# Reading a nanobody interface on a bacterial Ap4A hydrolase, one variant at a time

The residue that stands out at this site is an arginine midway along a helix, flanked by two more arginines on the same helix. Beside them lies a greasy patch that includes a tryptophan. A good binder has to satisfy both the charge and the grease. The target is a diadenosine tetraphosphate (Ap4A) hydrolase of the HIT family, from bacteria, and the binder is a nanobody.

Target: MSCEITSGRRTVPGGAVQETRFFHAHQDVAYPIPGQIVVTAKRHFCFLTEMSQAETSEFLPLVQRIRREQERQLGIEHVYYIYNEDTTHHFHLWMVPRYPWMARFGKSIEAVRPALRHAREQMSSEHHLAAVAEAAAKLRESLAREVEGD

Starting nanobody: QVQLVESGGGLVQAGGSLRLSCAASGRTSSIEITGWFRQAPGKEREIVGAIIWKDGSTYYADSVRGRVTISRDYAQNTVYLQMNSLKPEDTAVYYCAAIDIFIGVNINLESDYDYWGQGTQVTVSS

Predicted starting complex, target first:
Amino acid sequence: MSCEITSGRRTVPGGAVQETRFFHAHQDVAYPIPGQIVVTAKRHFCFLTEMSQAETSEFLPLVQRIRREQERQLGIEHVYYIYNEDTTHHFHLWMVPRYPWMARFGKSIEAVRPALRHAREQMSSEHHLAAVAEAAAKLRESLAREVEGD
Amino acid sequence: QVQLVESGGGLVQAGGSLRLSCAASGRTSSIEITGWFRQAPGKEREIVGAIIWKDGSTYYADSVRGRVTISRDYAQNTVYLQMNSLKPEDTAVYYCAAIDIFIGVNINLESDYDYWGQGTQVTVSS
Repeated sequence: MSCEITSGRRTVPGGAVQETRFFHAHQDVAYPIPGQIVVTAKRHFCFLTEMSQAETSEFLPLVQRIRREQERQLGIEHVYYIYNEDTTHHFHLWMVPRYPWMARFGKSIEAVRPALRHAREQMSSEHHLAAVAEAAAKLRESLAREVEGD
Repeated sequence: QVQLVESGGGLVQAGGSLRLSCAASGRTSSIEITGWFRQAPGKEREIVGAIIWKDGSTYYADSVRGRVTISRDYAQNTVYLQMNSLKPEDTAVYYCAAIDIFIGVNINLESDYDYWGQGTQVTVSS
């Protein structure tokens, strides 16, 4: 079943940590959790099965590179990968870091939405946004070095 | 906190039209999705449709597609459900509900909605 097409995207350009031929990866600022990355397809499609072979070949390595640098640069030990085909109108993957402070909001996936609410409501000060920008910069710089060092 | 209040319910003859309103108050800028549900006597509550606030995208259940329209009013923090060509089987209590964090949700699943109104009765007579 094809998705309904809208004029809007769920993510905003800018603050990119990496861009590839087929994808953008950026630090989310709506829920300001350091190292929370959204990987967004440049082409409009909604279902994972619509991803082309070329896009597929690029997607997983990109996600793996980001995941490695989340650990190396930011100490992120665990990440939740979330994509909902029924609530989005454009393919993207959330890479939500599982920080220890999130444990008070519930178990496993049940903690994600309360943690995002907490981030929006309690972590949007200038100090918090600066920490998010610093995390994004670390990821951006390390991903750029990894590509060049190949 | 978000509070939701439905209005506009009532008695209408088959073939008629009705517009329901869902007025939001409190921290309304955090609402990302508003949905309409209905529960007919003896049946499970079911989605009617939903709207994404940011871009106005809408979703409609197959049972009402082509007969309803959902719209939003930013100034009034209100979502409308316009229902046309009403049938006796549309008789139900209609609820509006809202999601403030849409990541990881299923818009068809009532348990994923964070805030609920009290409901408004719609009765369609033959």

The structures and the direction of every binding change were computed, and none was checked by experiment. Numbering simply counts along each chain, not by an antibody scheme. Mutations were carried forward only when the variant was predicted to beat the parent sequence.

The central arginine is R113, with R117 and R120 further along the helix; the tryptophan is W94. In the starting model, CDR3 does most of the work. Binder I101 and I103 cover the greasy surface, while binder D100 and D114 pair with the arginines.

## 1. K54S, I103M and I107S

This variant combined K to S at position 54 in CDR2 with I to M at 103 and I to S at 107, both in CDR3. Its affinity for the target was predicted to decrease. In the parent sequence, I103 packed against target I82, W94 and L116, and I107 against T87; K54 only grazed R10. The variant gave no trustworthy pose, so its new contacts are unknown. Serine is smaller and more polar than isoleucine, which probably cost packing at 107.

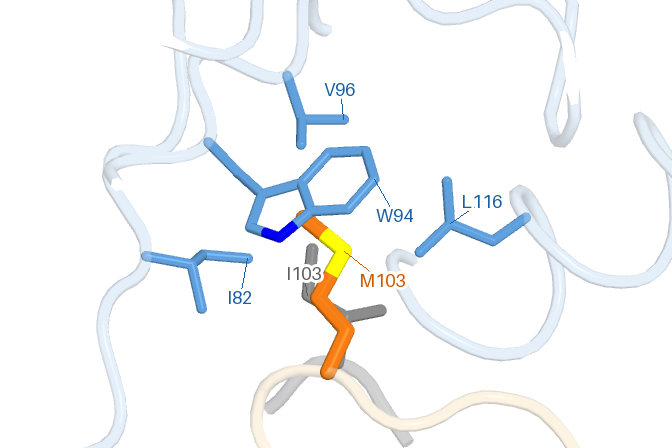
Close-up of I103M, with the old side chain gray, the new one orange and target residues I82, W94, V96 and L116 blue. Throughout, dashed lines are the polar contacts of just the one model drawn; only those that persist from model to model count as bonds in the text.

## 2. I52N, I101D and D112Q

Here the mutations were I to N at position 52 in CDR2, plus I to D at 101 and D to Q at 112 in CDR3. Together they were predicted to make the nanobody bind the target worse. I101 had been packed among target Y31, R113, L116 and R117, and the backbones of both I101 and D112 hydrogen-bonded to R113. I52 was a marginal contact near T87 and H89. Aspartate might seem welcome near arginines, but a charged side chain is probably a poor substitute for isoleucine against L116.

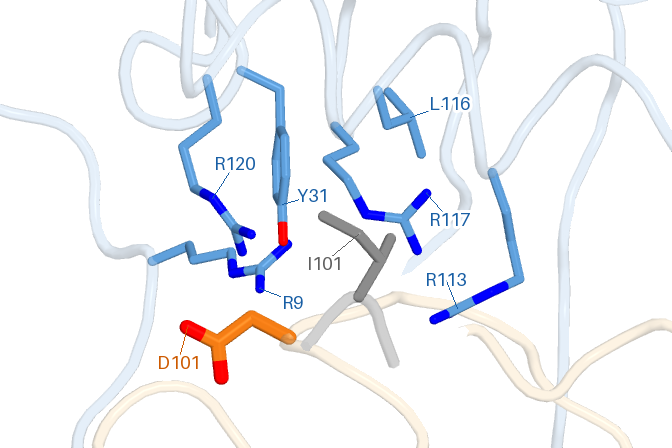
Close-up of I101D with target residues R9, Y31, R113, L116, R117 and R120.

## 3. S30T, D100R and D112G

The next set was S to T at position 30 in CDR1, with D to R at 100 and D to G at 112 in CDR3. With these introduced into the parent sequence, predicted binding declined. D100 had formed salt bridges with target R117 and R120, and its backbone hydrogen-bonded to R120. S30 sat at the edge of R120, and D112 offered R113 a backbone hydrogen bond. Arginine at 100 would put positive charge where the target is already positive, a likely source of repulsion.

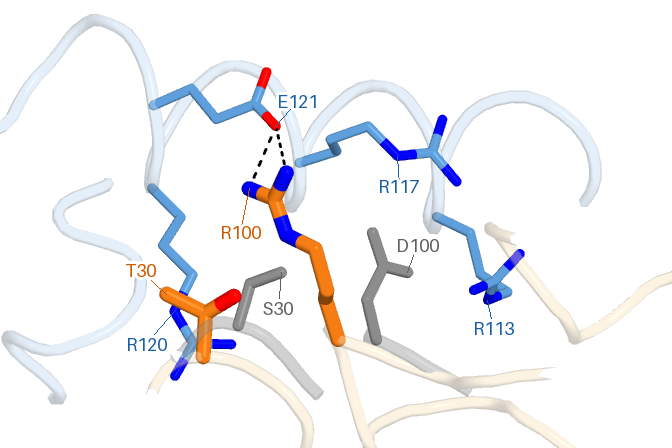
Close-up of D100R and S30T with target residues R113, R117, R120 and E121.

## 4. I103L, V105L and Y113M

All three mutations were in CDR3: I to L at position 103, V to L at 105 and Y to M at 113. The variant's affinity was predicted to decrease. I103 was packed on I82, W94 and L116; V105 touched R113 and made a backbone hydrogen bond to N84; Y113 had no steady contact with the target. Every replacement is still hydrophobic, so loss of greasiness is not the answer. Leucine carries its branch further from the backbone than isoleucine or valine, and that change of shape may have mattered.

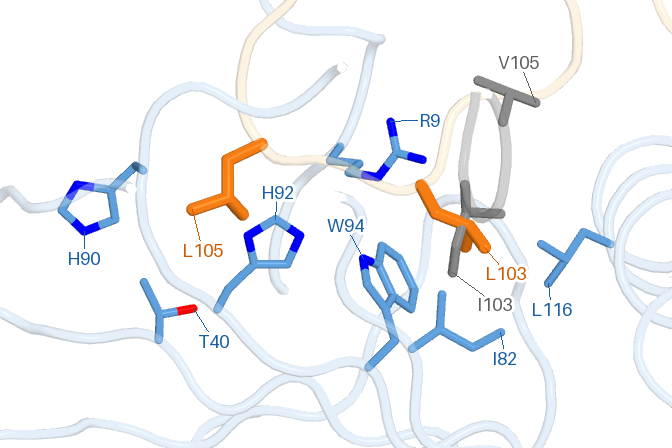
Close-up of I103L and V105L with target residues R9, T40, I82, H90, H92, W94 and L116.

## 5. S30K, D100E and G104F

This one paired S to K at position 30 in CDR1 with D to E at 100 and G to F at 104 in CDR3. The combination was predicted to make the nanobody bind the target worse. D100 held R117 and R120, S30 lay near R120, and G104 just brushed I82 and N84. Glutamate keeps the negative charge, so charge alone cannot explain a loss at 100. Lysine at 30, however, brings a positive charge towards R120, which probably didn't help.

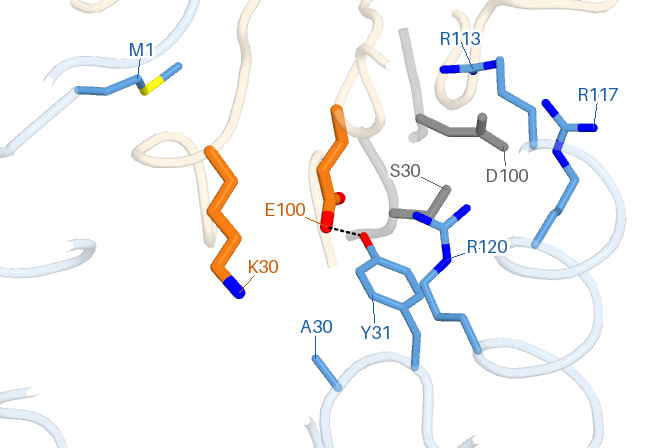
Close-up of D100E and S30K with target residues M1, A30, Y31, R113, R117 and R120.

## 6. S57Q, Y59F and G104I

The mutations were S to Q at position 57 and Y to F at 59, both in CDR2, and G to I at 104 in CDR3. Introducing them into the parent sequence was predicted to weaken binding. S57 had packed against target H89, Y59 had no steady partner, and G104 was a slight contact at I82 and N84. Those contacts don't explain the result: isoleucine beside I82 looks reasonable on paper, and no reliable pose shows what went wrong.

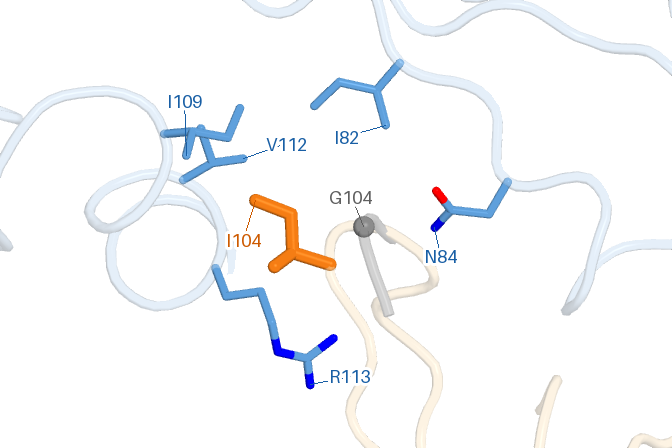
Close-up of G104I with target residues I82, N84, I109, V112 and R113.

## 7. I101T, N106P and D114Y

Three CDR3 positions changed: I to T at 101, N to P at 106 and D to Y at 114. The variant's affinity for the target was predicted to decrease. I101 was the broad hydrophobic contact described above, N106 sat lightly against D86 and T87, and D114 formed salt bridges with R113 and R117. Tyrosine has no negative charge to offer those arginines, so losing the salt bridges is a plausible part of the cost.

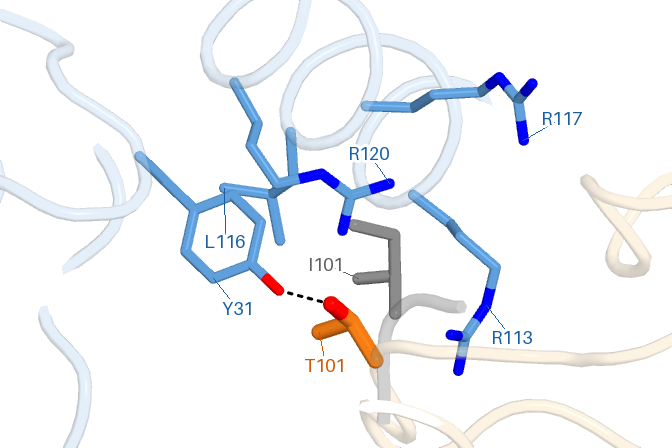
Close-up of I101T with target residues Y31, R113, L116, R117 and R120.

## 8. S30P, I101L and N106V

This variant carried S to P at position 30 in CDR1, with I to L at 101 and N to V at 106 in CDR3. The modelled annotation was that it binds the target worse. S30 and N106 were only peripheral contacts, near R120 and near D86 and T87. I101 was central, packed on Y31, R113, L116 and R117. Leucine is as greasy and as large as isoleucine, so if position 101 contributed to the loss, side-chain shape is the likelier reason.

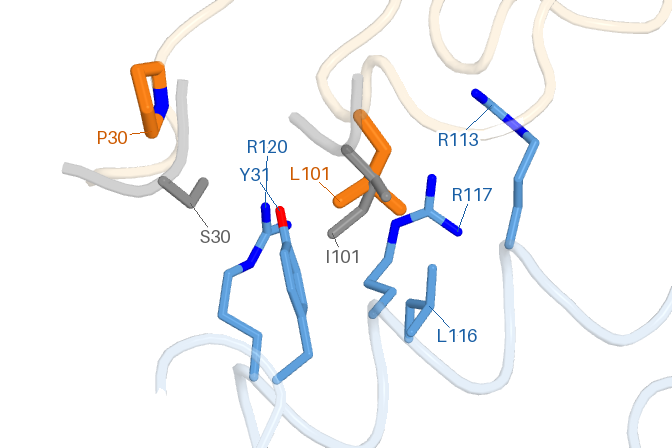
Close-up of I101L and S30P with target residues Y31, R113, L116, R117 and R120.

## 9. Y59K, I103Y and I107Y

Now the changes were Y to K at position 59 in CDR2, and I to Y at both 103 and 107 in CDR3. In the parent sequence, they were predicted to make binding decline. Y59 had no steady contact to lose. I103 filled the patch formed by I82, W94 and L116, and I107 packed on T87. Tyrosine is much bulkier than isoleucine, and probably too large for the space at 103.

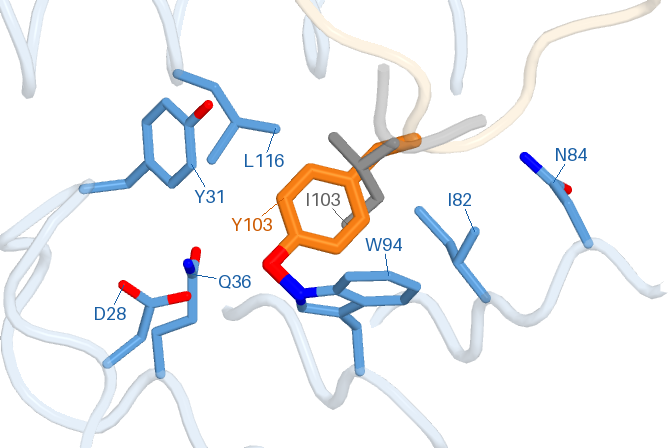
Close-up of I103Y with target residues D28, Y31, Q36, I82, N84, W94 and L116.

## 10. E32D, D55I and T58G

These mutations lay outside CDR3: E to D at position 32 in CDR1, and D to I at 55 and T to G at 58 in CDR2. The variant's predicted affinity decreased. E32 had hydrogen-bonded to target Y31 and formed a salt bridge with R120; D55 only skimmed G8, and T58 had no steady contact. Aspartate keeps the charge of glutamate on a shorter side chain, so it may have reached R120 less well.

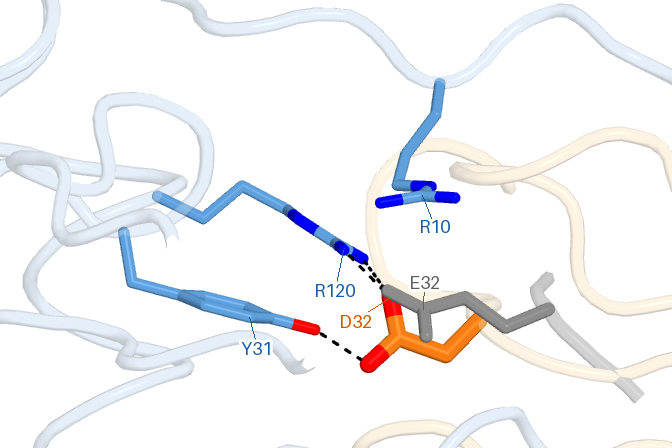
Close-up of E32D with target residues R10, Y31 and R120.

## 11. F102G, I103V and G104M

Three neighbours at the tip of CDR3 changed: F to G at position 102, I to V at 103 and G to M at 104. Together they were predicted to make the nanobody bind the target far better, and all three entered the parent sequence. F102 had only grazed N84, T87 and T88. In the shifted pose, V103 packed on Y31 and W94 and gained a backbone hydrogen bond to R113, while M104 packed on I82, W94 and V112. The salt bridge from D114 to R113 was lost. Methionine's long, greasy side chain probably helped cover the patch, though the three effects can't be separated.

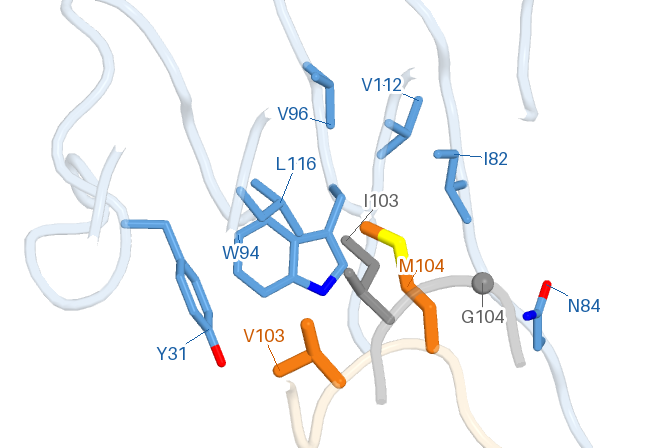
Close-up of I103V and G104M with target residues Y31, I82, N84, W94, V96, V112 and L116.

## 12. W53L, V103L and M104P

Against the new parent sequence came W to L at position 53 in CDR2, with V to L at 103 and M to P at 104 in CDR3. Introducing them was predicted to cause a large decline in binding. W53 had no steady contact, but V103 and M104 were the newly formed hydrophobic contacts on W94 and its neighbours. Proline is short and rigid, so it likely couldn't replace methionine's reach. No dependable pose was available to confirm that.

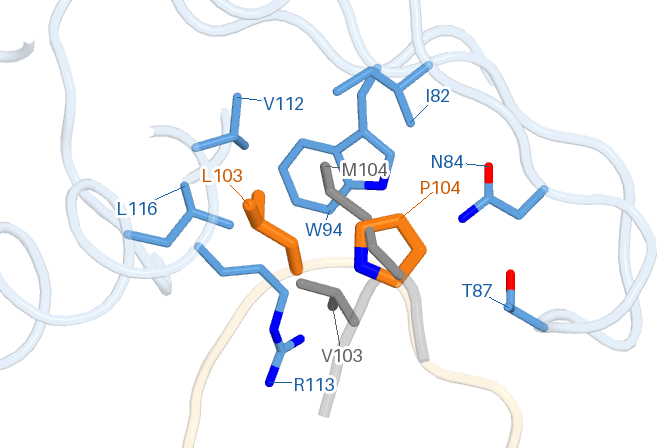
Close-up of V103L and M104P, with the variant laid onto the earlier design's pose, and target residues I82, N84, T87, W94, V112, R113 and L116.

## 13. D55G, Y59H and V105E

This set was D to G at position 55 and Y to H at 59 in CDR2, plus V to E at 105 in CDR3. Predicted affinity was maintained, so the parent sequence stayed as it was. H59 gained a side-chain hydrogen bond to the backbone of target D86, and E105 hydrogen-bonded to T87. But the pose shifted, and three binder contacts disappeared: R27 with E121, S30 with R120 and E32 with Y31. The gains and losses may simply have offset each other.

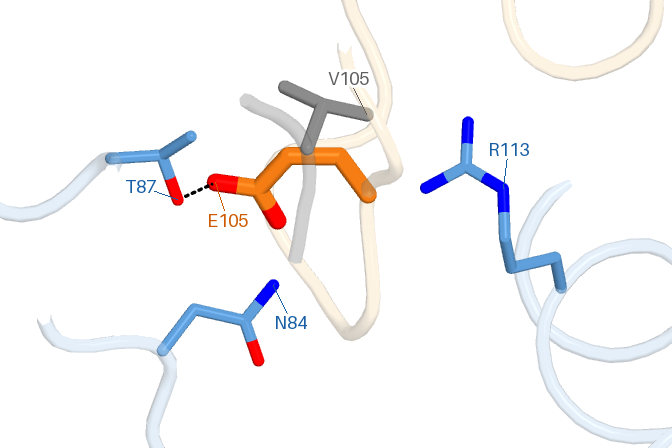
Close-up of V105E with target residues N84, T87 and R113.

## 14. D55G, Y59H and D100T

The same two CDR2 mutations, D to G at position 55 and Y to H at 59, now came with D to T at 100 in CDR3. This combination was predicted to make the nanobody bind the target better, and all three were carried forward. H59 again bonded to D86, and I33 and I52 packed on T87. The R27, S30 and E32 contacts were lost here too. D100 gave up its salt bridges with R117 and R120, but T100 kept the backbone hydrogen bond to R120 and added one from its side chain. D100 had also sat near the like-charged E121, so removing its charge may have eased repulsion.

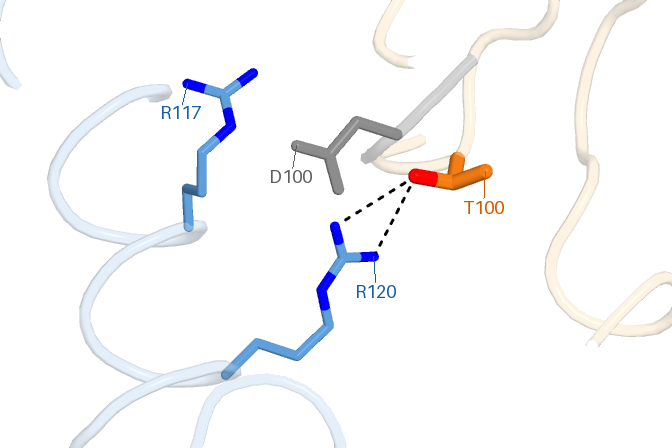
Close-up of D100T with target residues R117 and R120.

## 15. V103L, S111R and D114S

The last set was all in CDR3: V to L at position 103, S to R at 111 and D to S at 114. In the parent sequence, it was predicted to make binding decline sharply. The modelled pose was different. L103 left I82 and W94 for Y31, R113, L116 and R117, and lost its backbone hydrogen bond to R113. R111 gained contacts with H44 and H89, but S114 had no steady contact where D114 had paired with R117. Losing that negative charge probably contributed.

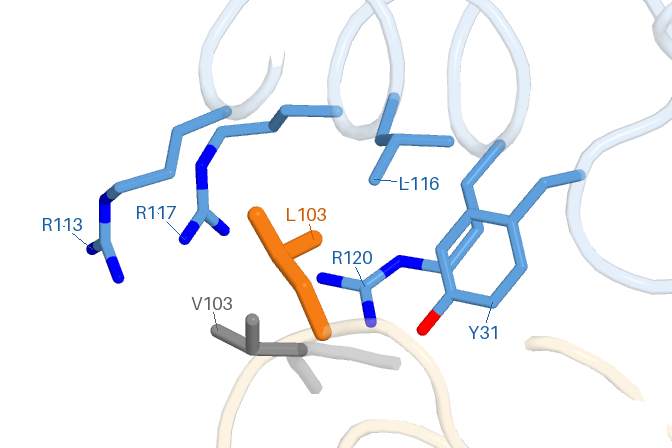
Close-up of V103L, with the old binder laid onto the new pose, and target residues Y31, R113, L116, R117 and R120.

## The final design and what this target wants

The overall best was the variant from trial 14, predicted to bind far better than the start, with moderate confidence in its interface.

Final nanobody: QVQLVESGGGLVQAGGSLRLSCAASGRTSSIEITGWFRQAPGKEREIVGAIIWKGGSTHYADSVRGRVTISRDYAQNTVYLQMNSLKPEDTAVYYCAAITIGVMVNINLESDYDYWGQGTQVTVSS

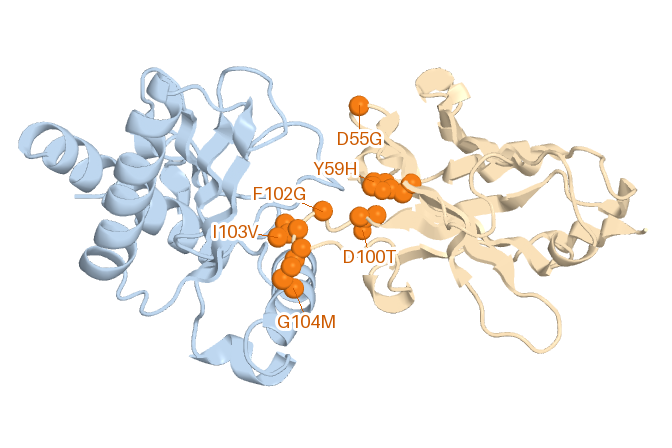
The whole final complex, with the target pale blue, the binder pale orange and the side chains that differ from the start shown as orange spheres.

The predictions favor a CDR3 that covers the patch around I82, W94 and L116 while keeping negative charge near the arginines. At binder position 103, they favor a compact side chain branched close to the backbone. Valine was in the winning set, while methionine, tyrosine and leucine appeared only in losing ones, leucine three times. Isoleucine is the safe choice at 101, where aspartate, threonine and leucine all came with losses. Methionine suits 104 in the final setting, but phenylalanine, isoleucine and proline did not do well there, so grease alone isn't enough.

Aspartate is worth keeping at 112 and 114, facing R113 and R117, since every set that replaced either one was predicted to be worse. Position 100 is subtler: threonine, polar and uncharged, was in a winning set, while arginine and glutamate were in losing ones. In CDR2, histidine at 59 reaches D86, though its set only broke even when paired with V105E.

Avoid adding positive charge beside R117 and R120, or bulk at 103. Nearly all these mutations were tested in threes, so each lesson about a single position is a lead to test, not a settled rule.